Student: The target is a PepSY domain-containing protein from Algoriphagus.

Target sequence: MLATGIAVTAPVVASTVKPAIEISQQEEKTQIKPDELPVPVKQRIAGDETVVNMPIAEAWQIKKEDGTYHYKVGFDNGTADKFWKTYDAEGNEIKE

Starting nanobody: EVQLVESGGGLVQAGGSLRLSCVASGITFDDGFNAWYRQPPGNERDWVATIYGDIKVYADSVKGRFTVSRDNAKNTLYLQMNSLEPEDTATYYCWDTSNMIWGQGTLVTVSS

Tutor: All structures and outcomes here are computed predictions, not measurements.

Student: Numbering each chain sequentially, the first step is Met100→Leu in the binder's CDR3, where methionine touches target Pro34. Does it favour binding?

Tutor: It favours predicted binding and enters the parent sequence, our best so far. Leucine still touches Pro34, and binder Phe33 gains target Ile56. A less flexible hydrophobic side chain may settle more readily against proline.

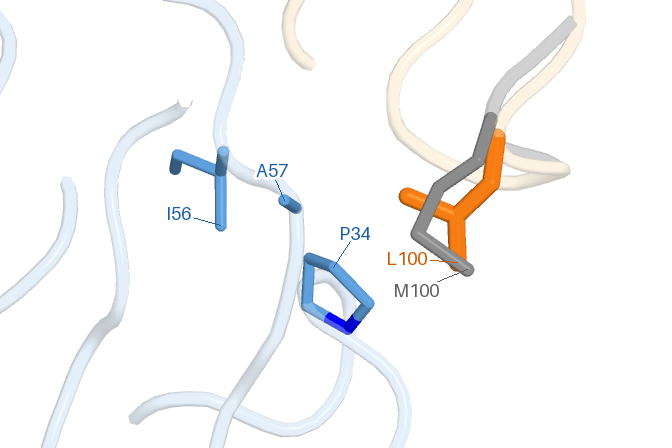
Binder Met100→Leu near target Pro34, Ile56 and Ala57, with the old side chain gray, the new orange and the target blue. These views use one predicted model apiece and draw its polar contacts as dashes; the discussion ignores those that don't recur across predictions.

Student: Next come Gly53→Leu in CDR2 and Ser98→Asp in CDR3. The glycine has no steady contact; the serine touches target Asp35. Do they help or hurt?

Tutor: They help greatly in the prediction, and both are kept. Leu53 meets target Gln43, while Asp98 forms a backbone hydrogen bond with target Asp35 and a salt bridge with target Lys42. Binder Asn99 gains a hydrogen bond to target Lys33, though binder Tyr37 loses one to target Asn53. Added packing and charge pairing could both contribute.

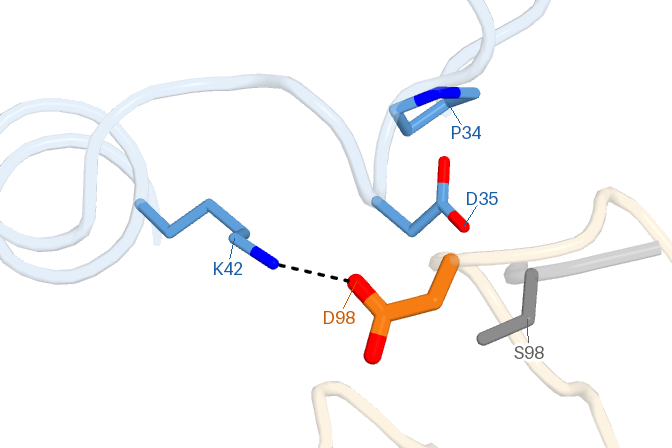
Binder Ser98→Asp near target Pro34, Asp35 and Lys42.

Student: CDR2's Tyr52 rests against the target's helical Lys42, Gln43 and Ala46. With Tyr52→Phe alone, would binding stay the same?

Tutor: Yes, about the same is predicted, so the parent stands. Phenylalanine touches target Val39, Lys42 and Gln43, suggesting the hydroxyl is dispensable.

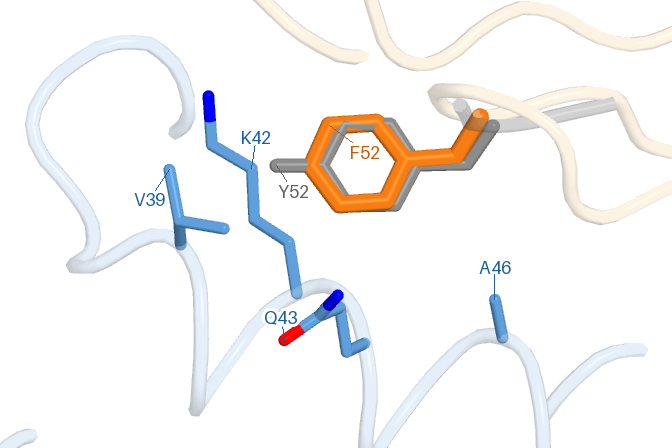
Binder Tyr52→Phe near target Val39, Lys42, Gln43 and Ala46.

Student: Would Tyr52→Asp, against those same helix residues, be worth keeping?

Tutor: No, predicted binding declines sharply. The variant has no reliable placement, so its contacts are unknown. A small carboxylate probably cannot replace the ring's broad surface, even with target Lys42 nearby.

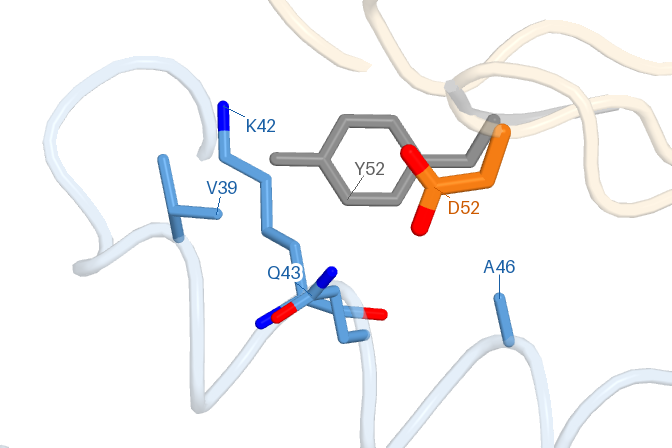
Binder Tyr52→Asp, overlaid on the parent's pose, near target Val39, Lys42, Gln43 and Ala46.

Student: Binder Leu100 lies against target Pro34. Does Leu100→Ile favour or disfavour binding?

Tutor: Neither, by prediction, and leucine stays. Isoleucine also touches Pro34, so either branched shape seems to fit.

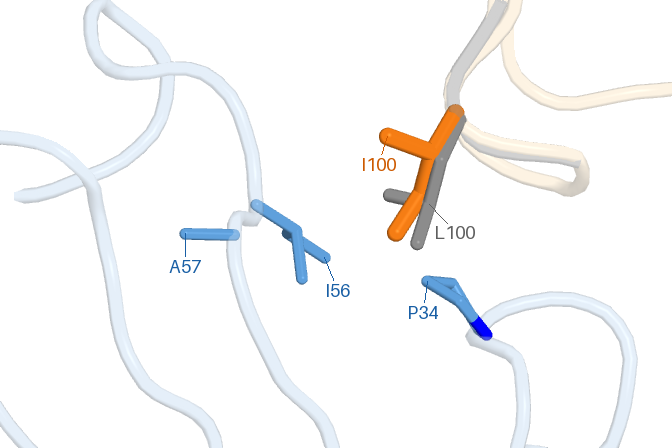
Binder Leu100→Ile near target Pro34, Ile56 and Ala57.

Student: How would you rate Asn99→Ile in CDR3, where asparagine hydrogen-bonds to target Lys33?

Tutor: It hurts modelled binding badly. Isoleucine makes no lasting contact, binder Leu53 and Ile55 leave target Gln43, and binder Thr97 leaves target Ile56. Its side chain cannot hydrogen-bond, and losing that anchor may loosen the wider interface.

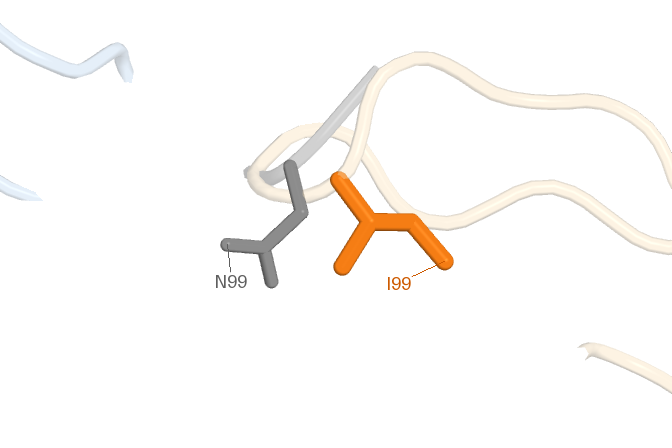
Binder Asn99→Ile, with no target residue close enough to draw.

Student: CDR1's Phe33 touches target Lys42, Ile45 and Ala46. Would Phe33→Leu leave binding unchanged?

Tutor: Yes, roughly, in the prediction; phenylalanine stays. Leucine retains only Lys42, so a fairly large aliphatic side chain apparently suffices.

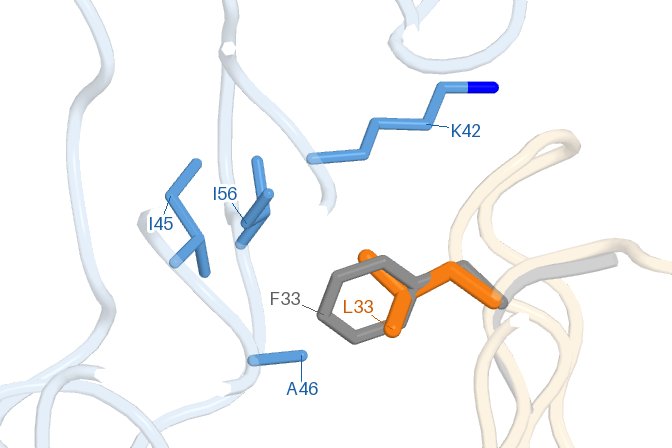
Binder Phe33→Leu near target Lys42, Ile45, Ala46 and Ile56.

Student: In CDR2, Thr50 and Val57 both touch target Val52. Are Thr50→Met and Val57→Trp worth adopting together?

Tutor: No, computed binding declines. The nanobody sits differently, with Met50 against target Pro34, Asp35 and Lys42, and Trp57 against target Ala46 and Ile56. The added bulk may not fit around Val52, though neither change can be blamed alone.

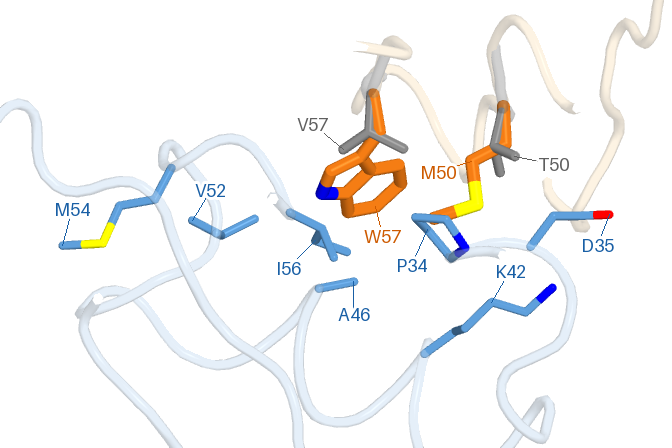
Binder Thr50→Met and Val57→Trp near target Pro34, Asp35, Lys42, Ala46, Val52, Met54 and Ile56.

Student: Back to binder Tyr52, on target Lys42, Gln43 and Ala46. Does Tyr52→His favour binding?

Tutor: It strongly disfavours predicted binding. Histidine keeps Lys42 and Gln43, but it and binder Ile55 both lose Ala46, and binder Asn99 loses its hydrogen bond. Given phenylalanine and aspartate, the site seems to need a large, mostly nonpolar ring.

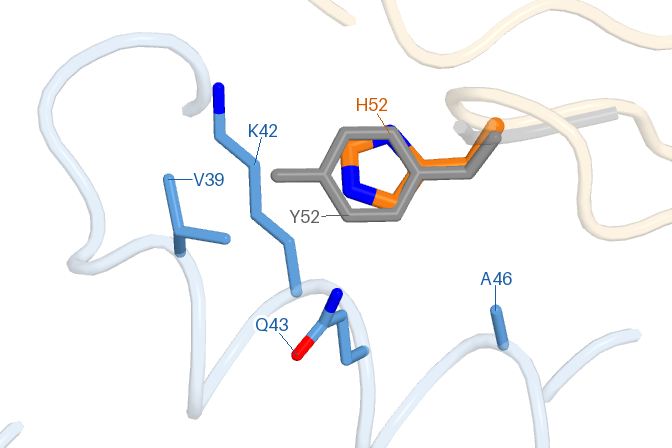
Binder Tyr52→His near target Val39, Lys42, Gln43 and Ala46.

Student: Binder Asp98 has its backbone bond to target Asp35 and salt bridge to target Lys42. Is Asp98→Phe helpful, harmful or neutral?

Tutor: Very harmful, as modelled. Phenylalanine touches both residues but makes neither bond. Binder Asn99 also lets go of target Lys33, although binder Tyr37 regains its hydrogen bond. Packing apparently cannot replace the polar links.

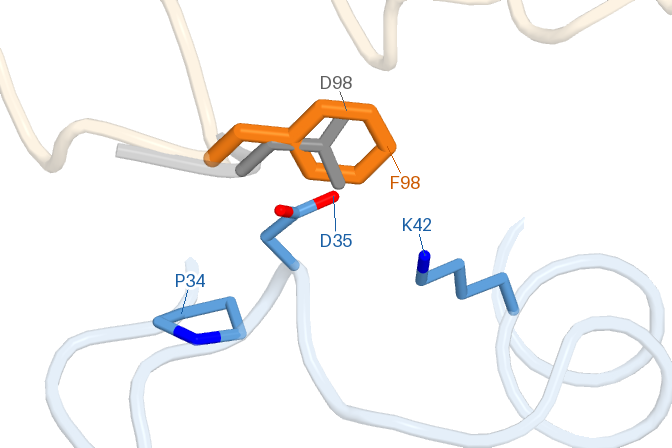
Binder Asp98→Phe near target Pro34, Asp35 and Lys42.

Student: If Phe33→Val replaced the binder's ring on target Lys42, Ile45 and Ala46, would binding hold steady?

Tutor: No, it is expected to fall steeply, and no dependable binding arrangement emerges. Since leucine is tolerated, valine may be too short to reach the helix.

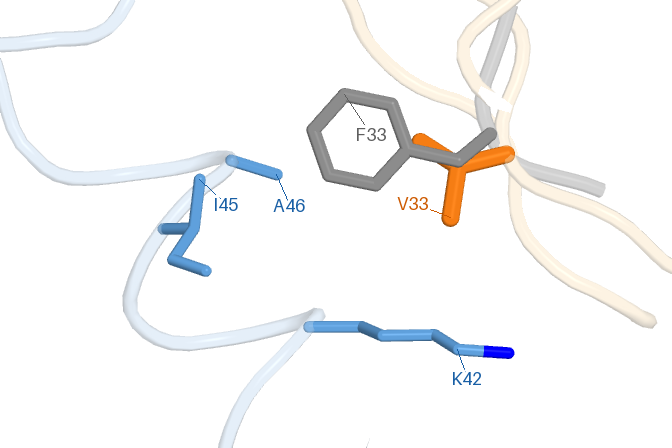
Binder Phe33→Val near target Lys42, Ile45 and Ala46.

Student: Would Asp98→Lys be worth keeping, where the binder's aspartate engages target Asp35 and Lys42?

Tutor: No, predicted binding drops heavily. Lysine touches Asp35 without a salt bridge, both of aspartate's bonds vanish, and binder Asn99 again loses target Lys33. Repulsion from Lys42 is plausible, but uncharged phenylalanine also fares badly, so losing aspartate may matter most.

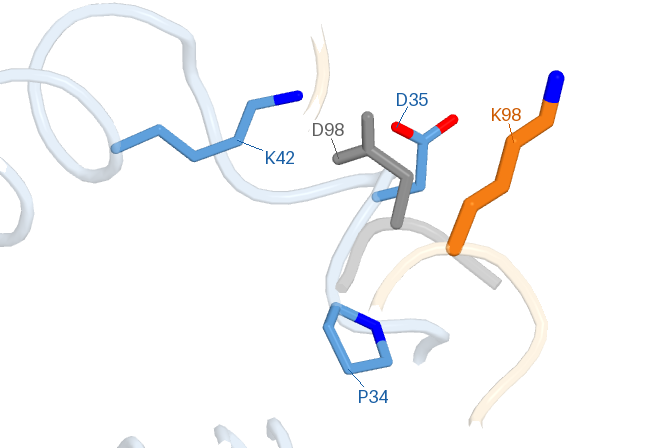
Binder Asp98→Lys near target Pro34, Asp35 and Lys42.

Student: CDR3's Thr97 leans on target Ile56, in a loop. Does Thr97→Asn favour or disfavour binding?

Tutor: It favours computed binding and joins the parent sequence. Asparagine keeps the contact and hydrogen-bonds to Ile56's backbone. Binder Phe33 and Leu100 also reach Ile56, and binder Tyr37 recovers its bond to target Asn53's backbone. The neutral amide probably helps seat this loop.

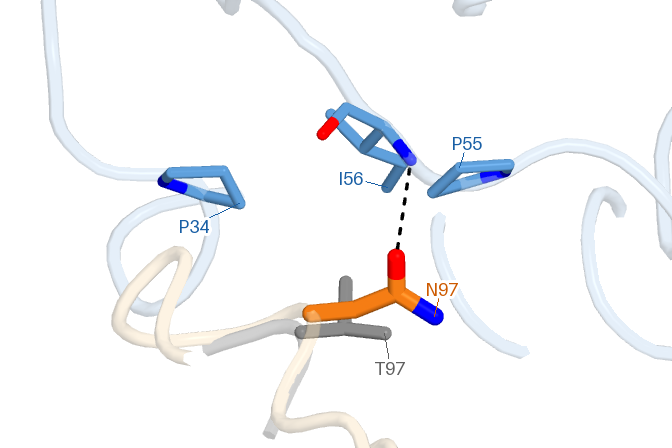
Binder Thr97→Asn near target Pro34, Pro55 and Ile56.

Student: With binder Asn97 bonded to target Ile56's backbone, how do you rate Asn97→Asp?

Tutor: It hurts predicted binding severely. Aspartate still touches and hydrogen-bonds to Ile56, so those contacts don't explain it. Elsewhere, binder Phe33 loses Ile56, Tyr37 loses target Asn53, and Ile55 loses target Gln43. Burying a charge beside binder Asp98 may be costly.

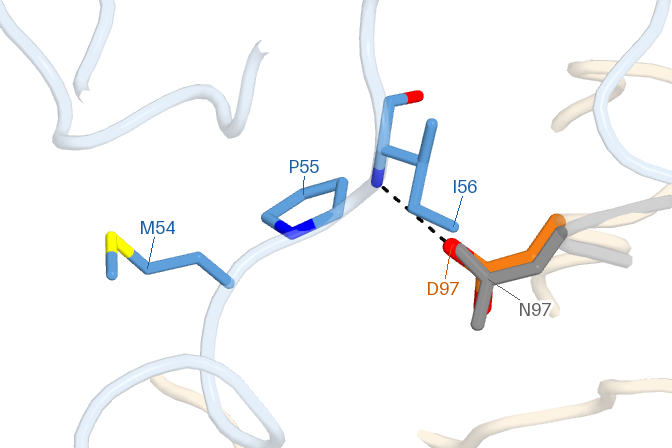
Binder Asn97→Asp near target Met54, Pro55 and Ile56.

Student: Binder Val57 touches target Val52. With only Val57→Lys, would binding remain the same?

Tutor: Yes, the prediction hardly moves, and valine stays. Lysine just grazes target Ala46, Gly47 and Val52, perhaps leaving its charge in solvent.

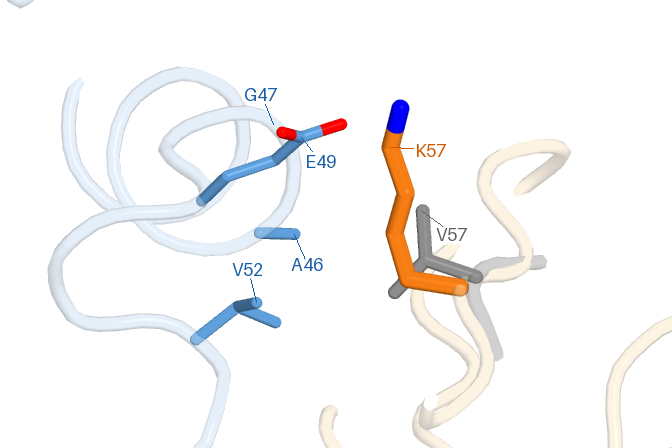
Binder Val57→Lys near target Ala46, Gly47, Glu49 and Val52.

Student: CDR2's Ile55 contacts target Gln43 and Ala46, and CDR3's Trp95 contacts target Pro55. Are Ile55→Pro and Trp95→Thr worth keeping?

Tutor: No, modelled binding declines. Neither new residue holds a contact, and binder Val57 loses target Val52, though binder Leu100 gains target Ala57. Lost hydrophobic surface is a likely cause, but the two changes' shares are unknown.

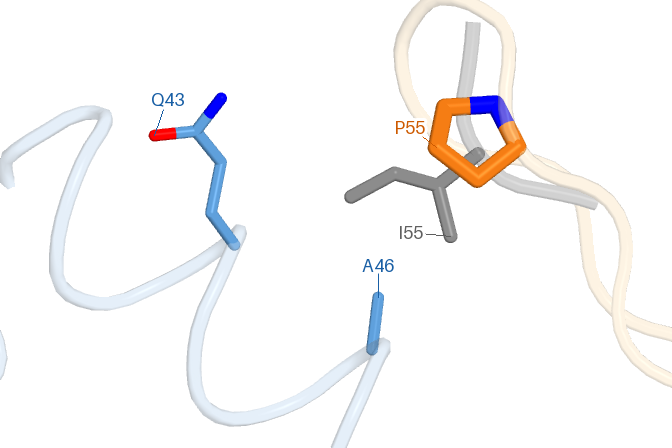
Binder Ile55→Pro near target Gln43 and Ala46.

Student: Which design is best overall?

Tutor: The one carrying Gly53→Leu, Thr97→Asn, Ser98→Asp and Met100→Leu. It is predicted to bind far better than the start, with a confidently modelled interface.

Final sequence: EVQLVESGGGLVQAGGSLRLSCVASGITFDDGFNAWYRQPPGNERDWVATIYLDIKVYADSVKGRFTVSRDNAKNTLYLQMNSLEPEDTATYYCWDNDNLIWGQGTLVTVSS

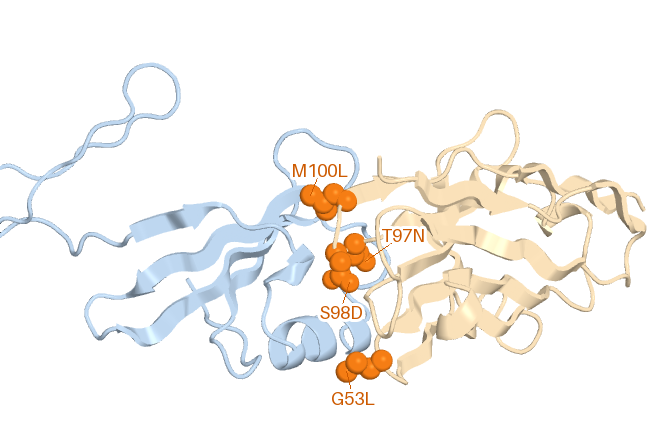
The final complex, with the target pale blue, the binder pale orange and side chains differing from the start as orange spheres.

Student: What does this target want from a binder?

Tutor: The predictions favour nonpolar cover for the target helix from Lys42 to Ala46: phenylalanine or leucine at binder position 33, and tyrosine or phenylalanine at 52, with Leu53 and Ile55 alongside.

In CDR3, they favour a neutral amide at 97 for target Ile56's backbone, aspartate at 98 for target Asp35 and Lys42, asparagine at 99 for target Lys33, and leucine or isoleucine at 100 for target Pro34. Binder Tyr37, Trp95 and Trp102 surround target Pro55, and binder Arg45 pairs with target Asp76, though none is tested alone.

They argue against valine at binder position 33, small polar residues at 52, a negative charge at 97, and giving up Asp98 or Asn99. The same goes for enlarging 50 and 57 together, or trimming 55 and 95 together.